# A nanobody against an Acinetobacter blue-light sensor

The nanobody covers a helix, neighbouring strands and flanking loops of an Acinetobacter protein in the "sensors of blue-light using FAD" family. This surface mixes aliphatic side chains and tyrosines with charged residues.

Target sequence: MKIQSSYFGLVVLQEDETLVETLHSLQNLILNFSHTNHITGVFYYANLSFYHCIEGESDVVERLLFALNKLNKLGSITHINTIDDLNESLYSEWSMRYVKKESVIFGFFKERNIFRFTPLCLSKKDQKKLVDVIATQFTIAKKKTYKRGYKVRNLIL

Starting nanobody: QVQLVESGGGLVQPGGSLRLSCAASGSISSDRLTGWYRQAPGKQRELVAHISNGGDTYYADSVKGRFTISRDNAKNTVYLQMNSLKPEDTAVYYCNEETVGSPDGDDDDLEIIESWGQGTQVTVSS

All structures and binding outcomes here are computed, not measured. Numbering is sequential along each chain, rather than by an antibody scheme. Target residues are identified as such, and all others are the binder's. Each variant is built from and compared with the running best, initially the starting nanobody.

## CDR3 and CDR1 along the target's strands

D108F replaces a CDR3 aspartate that forms a salt bridge with target Arg97, a hydrogen bond with target Tyr44 and a backbone pairing with target Tyr98. The edit is predicted to be very harmful. The binder can no longer be placed reliably, plausibly because the ring is too bulky for this site.

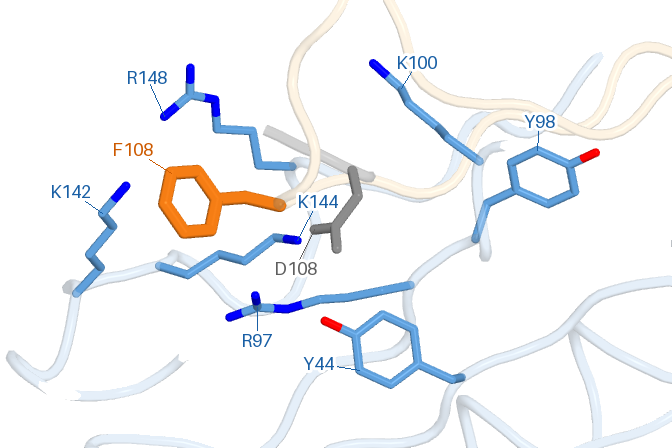
D108F near target Tyr44, Arg97 and Tyr98, with the old side chain gray, the new one orange and target residues blue. Throughout, dashed lines are the polar contacts of just the one model drawn; the text counts only contacts that most of the models share.

In D31E/L110I/I112L/I113D, CDR1's Asp31 initially hydrogen-bonds to target Tyr98. In CDR3, Leu110 meets target Leu23, Tyr45, Arg97 and Tyr98, Ile112 meets target Val20 and Leu23, and Ile113 lacks a steady partner. The combination is expected to help and becomes the running best.

The binder shifts, and Glu31 hydrogen-bonds to the target's Tyr45 and Asn47 backbone. Ile110 pairs backbones with target Met96, Leu112 adds target His24, and Asp113 grazes target Val20. Glutamate's reach and isoleucine's preference for strands may contribute, though no edit is isolated.

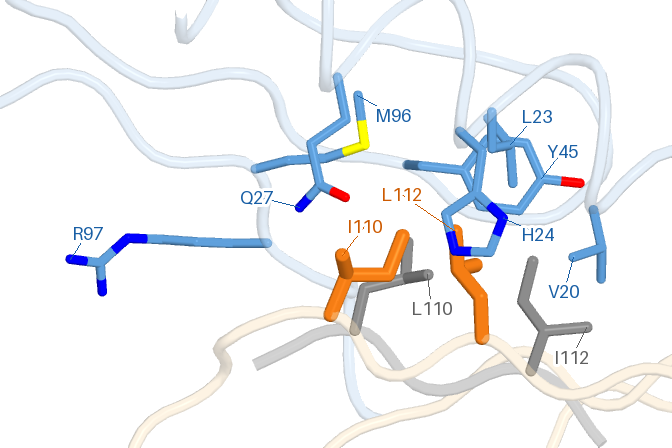
L110I and I112L beside target Val20, Leu23, His24 and Met96.

S30Y/D56Y/D107K/I110N spans all three CDRs. Ser30 brushes target Tyr98, Asp56 forms a salt bridge with target Arg116, Asp107's backbone bonds to target Lys100, and Ile110 rests against target Tyr45, Met96 and Arg97. These edits are expected to hurt badly. No dependable placement emerges, perhaps because hydrophobic packing is sacrificed along with negative charge near basic residues.

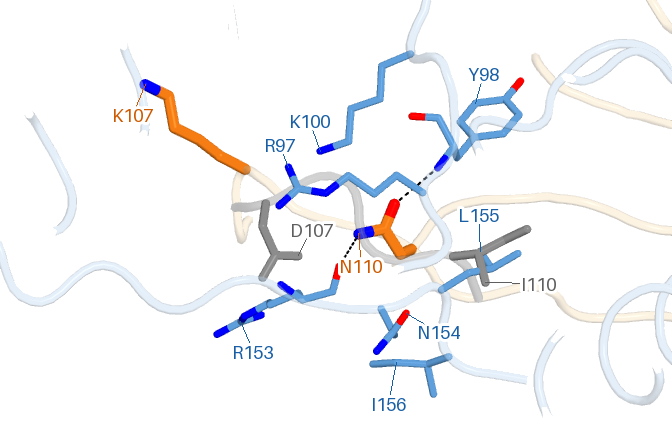
I110N and D107K with target Arg97, Tyr98 and Lys100.

E31D/D108P/D113T alters the glutamate bonded to target Tyr45 and Asn47, the aspartate paired with target Arg97, and a light contact with target Val20. The variant is predicted to be harmful. Asp31 reaches only target Tyr98, Pro108 merely leans on target Arg97, and Thr113 stays peripheral. Shorter reach at 31 could matter, as could proline's lack of a backbone NH for strand pairing.

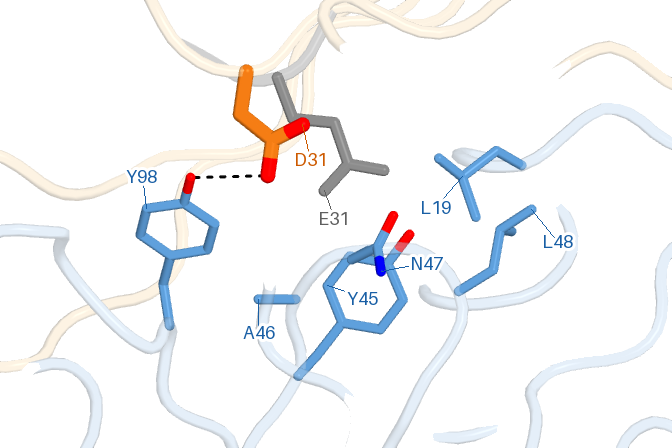
E31D among target Tyr45, Asn47 and Tyr98.

## The helix and the adjoining tyrosines

L33F/V100K/I110S changes a nonpolar cluster. Leu33 in CDR1 touches target Leu19, Val100 in CDR3 touches target Leu19, Leu23, Tyr45 and Tyr98, and Ile110 lies along the target's strands. Together the edits are predicted to be very harmful. The binding position becomes uncertain; burying lysine's charge and shrinking Ile110 are both plausible causes.

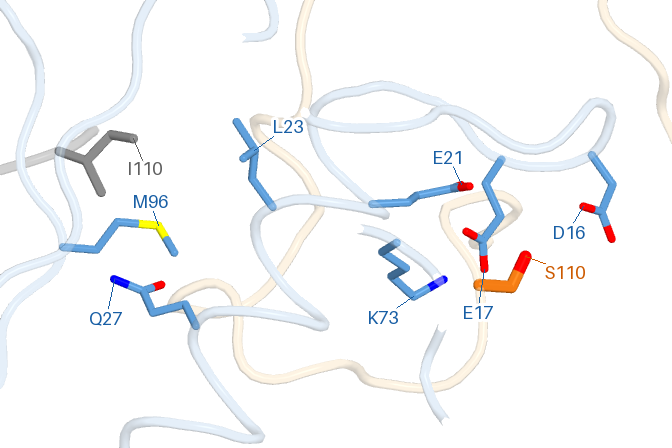
I110S laid onto the earlier design's pose, with target Leu23, Gln27 and Met96.

E98L/D107V/I110N revisits Asp107, beside target Lys100, and Ile110, beside target Met96. It also replaces CDR3's Glu98, which hydrogen-bonds to target Thr18 and the backbone of target Leu19 and Val20. This is expected to hurt greatly, and no reliable complex results. A carboxylate suits the exposed NH groups at a helix's start, which leucine cannot satisfy, but the other edits may share responsibility.

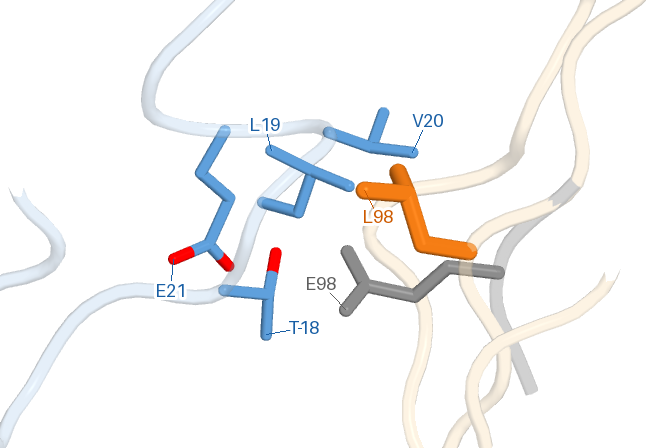
E98L laid onto the earlier design's pose, beside target Thr18, Leu19 and Val20.

S30T/S102R/D106S concerns glancing contacts: Ser30 with target Tyr98, CDR3's Asp106 with target Lys100, and Ser102 with both. The set is expected to hurt. Thr30 and Ser106 remain marginal, Arg102 finds no lasting partner, and the backbones of Pro103 and Asp107 lose their bonds to target Lys100. Repulsion between arginine and that lysine may displace the loop.

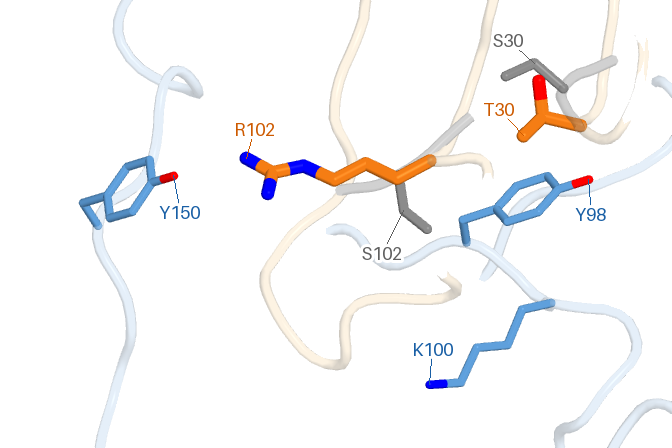
S102R and S30T with target Tyr98 and Lys100.

G101L adds a side chain where CDR3 skims target Tyr98. On its own, it is predicted to be very harmful. Leu101 makes no stable contact, while Glu31 loses target Tyr45 and Val100 loses target Leu19. Glycine's small size or backbone freedom probably lets the surrounding residues settle into place.

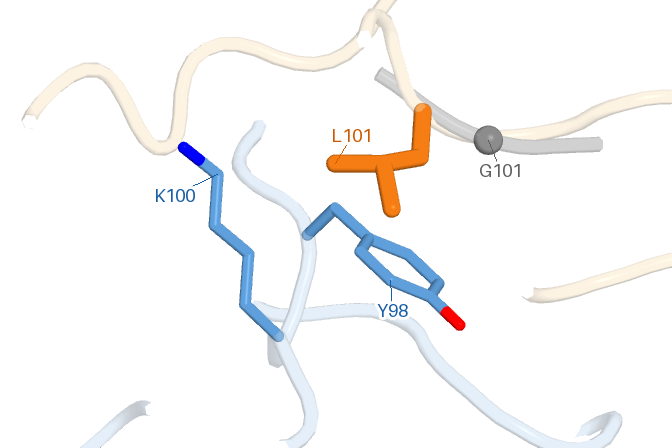
G101L near target Tyr98 and Lys100.

E98H/G105W/D113L replaces the glutamate at the start of the target's helix, along with CDR3 residues that graze target Lys100 and Val20, respectively. The variant is expected to hurt severely. Its placement is unresolved. Histidine may be a poor substitute for the helix-capping carboxylate, or tryptophan may distort the loop.

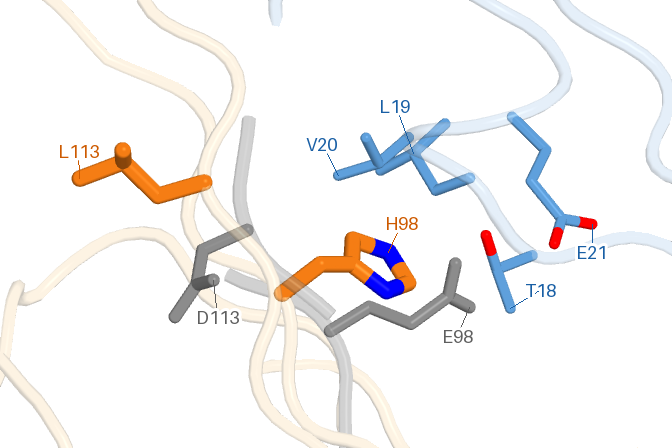
E98H and D113L beside target Thr18, Leu19, Val20 and Glu21.

## The CDR1 edge and the far end of CDR3

S30D puts an acid where serine lightly meets target Tyr98. Predicted to be helpful, it joins the running best. Asp30 sits more fully against that tyrosine, which Ile110 now also touches. Ser102 gains contact with target Lys100, and framework Tyr94 with target Ile156. Nearby target lysines may favor the negative charge, although Asp30 shows no salt bridge.

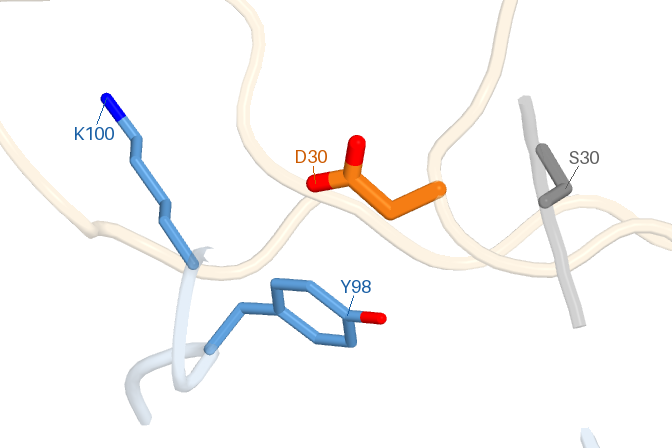
S30D with target Tyr98 and Lys100.

D108S shortens the residue bonded to target Tyr44, Arg97 and Tyr98. The edit is predicted to be harmless, but brings no gain and is not kept. Ser108 only brushes target Arg97, while Asp30 gains a backbone hydrogen bond to target Tyr98. The salt bridge thus appears dispensable here, suggesting that phenylalanine's difficulty was bulk.

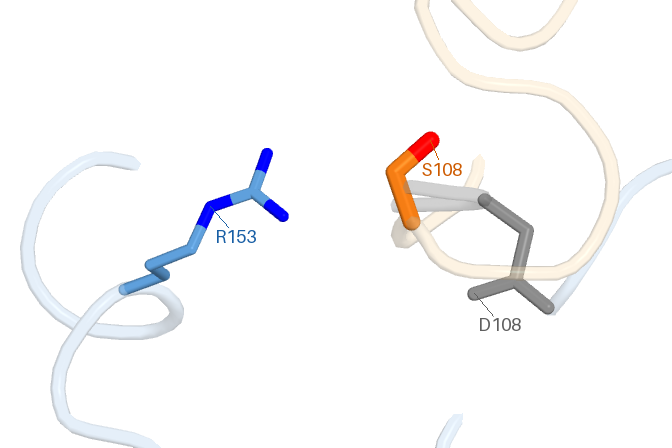
D108S with target Arg153, the old binder laid onto the new pose.

L112S replaces a leucine lying against target Val20, Leu23 and His24, which in the running best also meets target Tyr150 and pairs backbones with target Lys151. This is expected to hurt greatly. Ser112 holds no steady contact, the binder shifts, and Ile110 loses its backbone bond to target Met96. Nonpolar bulk against the helix probably steadies the adjoining strand pairing.

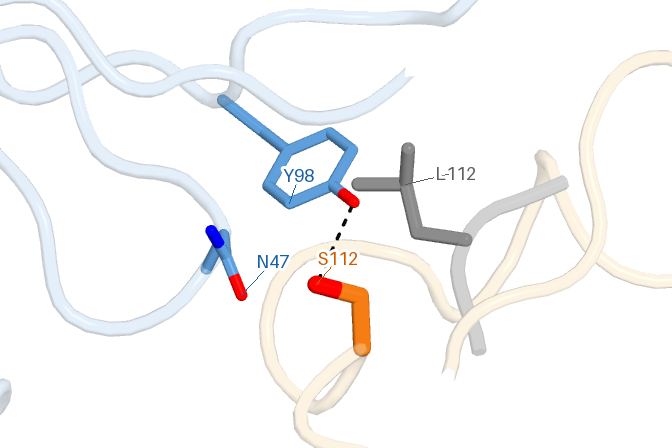
L112S with target Asn47 and Tyr98, the old binder laid onto the new pose.

In S102E/I110V/S115M, Ser102 starts against target Lys100, Ile110 against target Tyr45 and Met96 through Tyr98, and Ser115 just within reach of target Arg153. The result is predicted to be very harmful. Met115 settles against that arginine, but Glu102 disengages, and Val110 loses target Tyr45, Tyr98 and its backbone pairing. Even a small trim at 110 may be costly, though the edit at 102 could also be responsible.

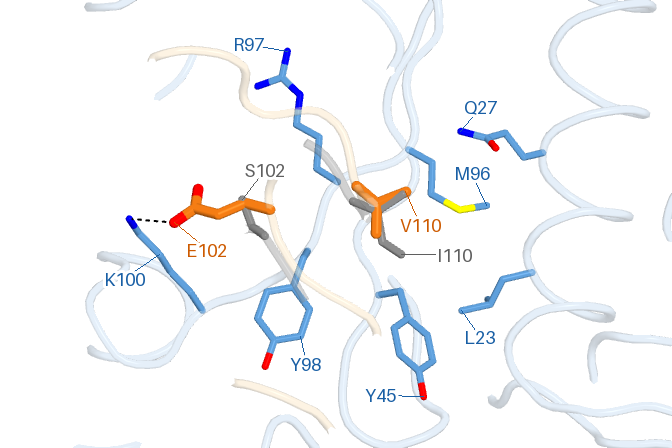
I110V and S102E with target Tyr45, Met96, Arg97 and Lys100.

## CDR2 and the surrounding loops

L33Y/G54D/D107S edits Leu33, now only grazing target Leu19; Gly54, without a steady partner in CDR2; and Asp107, whose backbone bonds to target Lys100. The variant is expected to help and becomes the running best. Tyr33 rests against target Leu19, Asp54 approaches target Lys101 and Arg116, and Ser107 keeps the backbone bond. Fuller packing and complementary charge may outweigh the loss of Glu111's salt bridge to target Lys151.

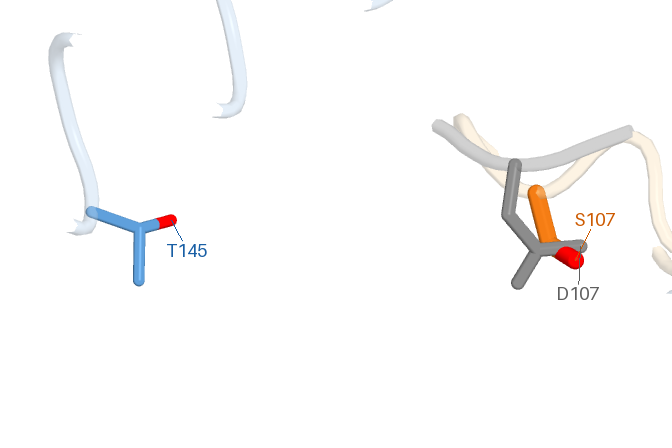
D107S with target Thr145.

R32Y/G55D/D109E changes Arg32 in CDR1 and Gly55 in CDR2, neither in regular contact, and Asp109 in CDR3, which skims target Met96 through Tyr98. These edits are predicted to be helpful and are carried forward. Tyr32 and Asp55 remain unengaged, while Glu109 also brushes target Ser95 and Arg148. Elsewhere, His50 meets target Leu13 and Asp54 closes on target Arg116. The contacts give no clear explanation, though added negative charge may suit this basic region.

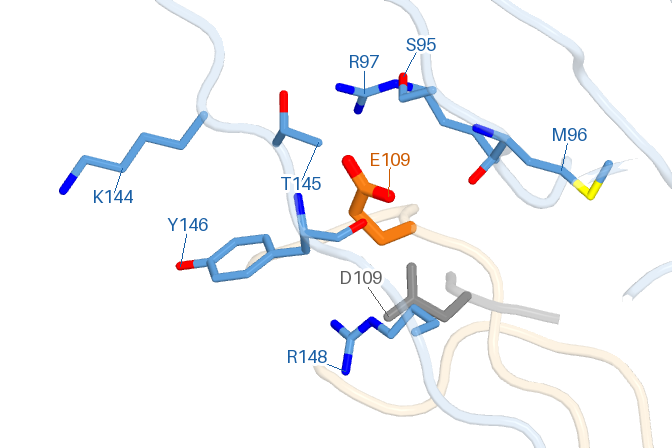
D109E near target Ser95, Met96, Arg97 and Arg148.

Y33F/D108E/L112R alters Tyr33 on target Leu19, Asp108 among target Tyr44, Arg97, Tyr98 and Lys100, and Leu112 on target Val20, Leu23 and His24. The combination is expected to hurt badly. No trustworthy arrangement is found. Arginine on the helix's nonpolar face is a reasonable suspect, given the result with serine, but the longer acid at 108 and lost hydroxyl at 33 may contribute.

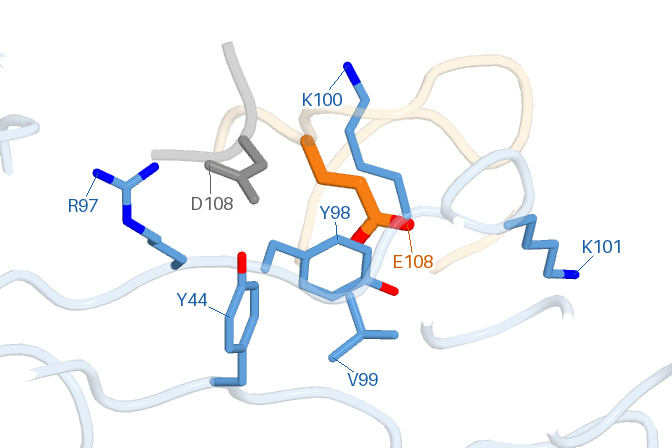
D108E laid onto the earlier design's pose, with target Tyr44, Arg97, Tyr98 and Lys100.

## The whole interface

The best design overall is S30D/D31E/R32Y/L33Y/G54D/G55D/D107S/D109E/L110I/I112L. It is predicted to bind far better than the start, with a confidently modelled interface.

Final sequence: QVQLVESGGGLVQPGGSLRLSCAASGSISDEYYTGWYRQAPGKQRELVAHISNDDDTYYADSVKGRFTISRDNAKNTVYLQMNSLKPEDTAVYYCNEETVGSPDGDSDEIELDESWGQGTQVTVSS

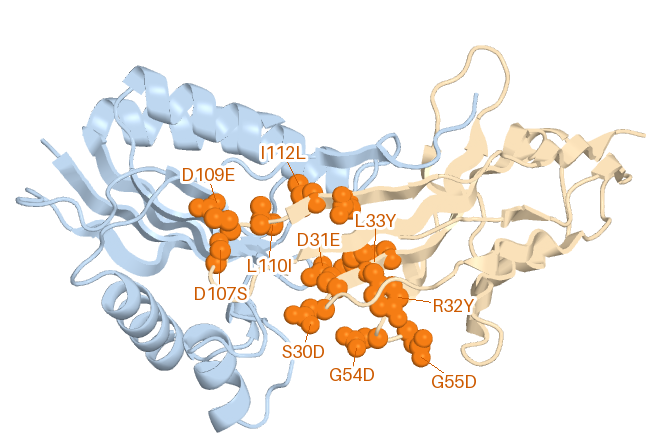
The final complex, with the target pale blue, the binder pale orange and side chains that differ from the start as orange spheres.

The predictions favor a nonpolar centre of Val100, Ile110 and Leu112 across the target's helix and strands, with Tyr33 against target Leu19. Around it, they favor acids that reach hydrogen-bond donors: Glu98 at the helix's start and Glu31 at target Tyr45. Further acids at 30, 54 and 56 appear to suit the basic rim around target Lys101 and Arg116.

Single edits give the firmest guidance, favoring aspartate at 30, glycine at 101, a small polar residue at 108 and aliphatic bulk at 112. Less certainly, the combined edits argue against replacing Glu98, placing positive charge at 100, 102 or 112, and making residue 110 smaller or polar.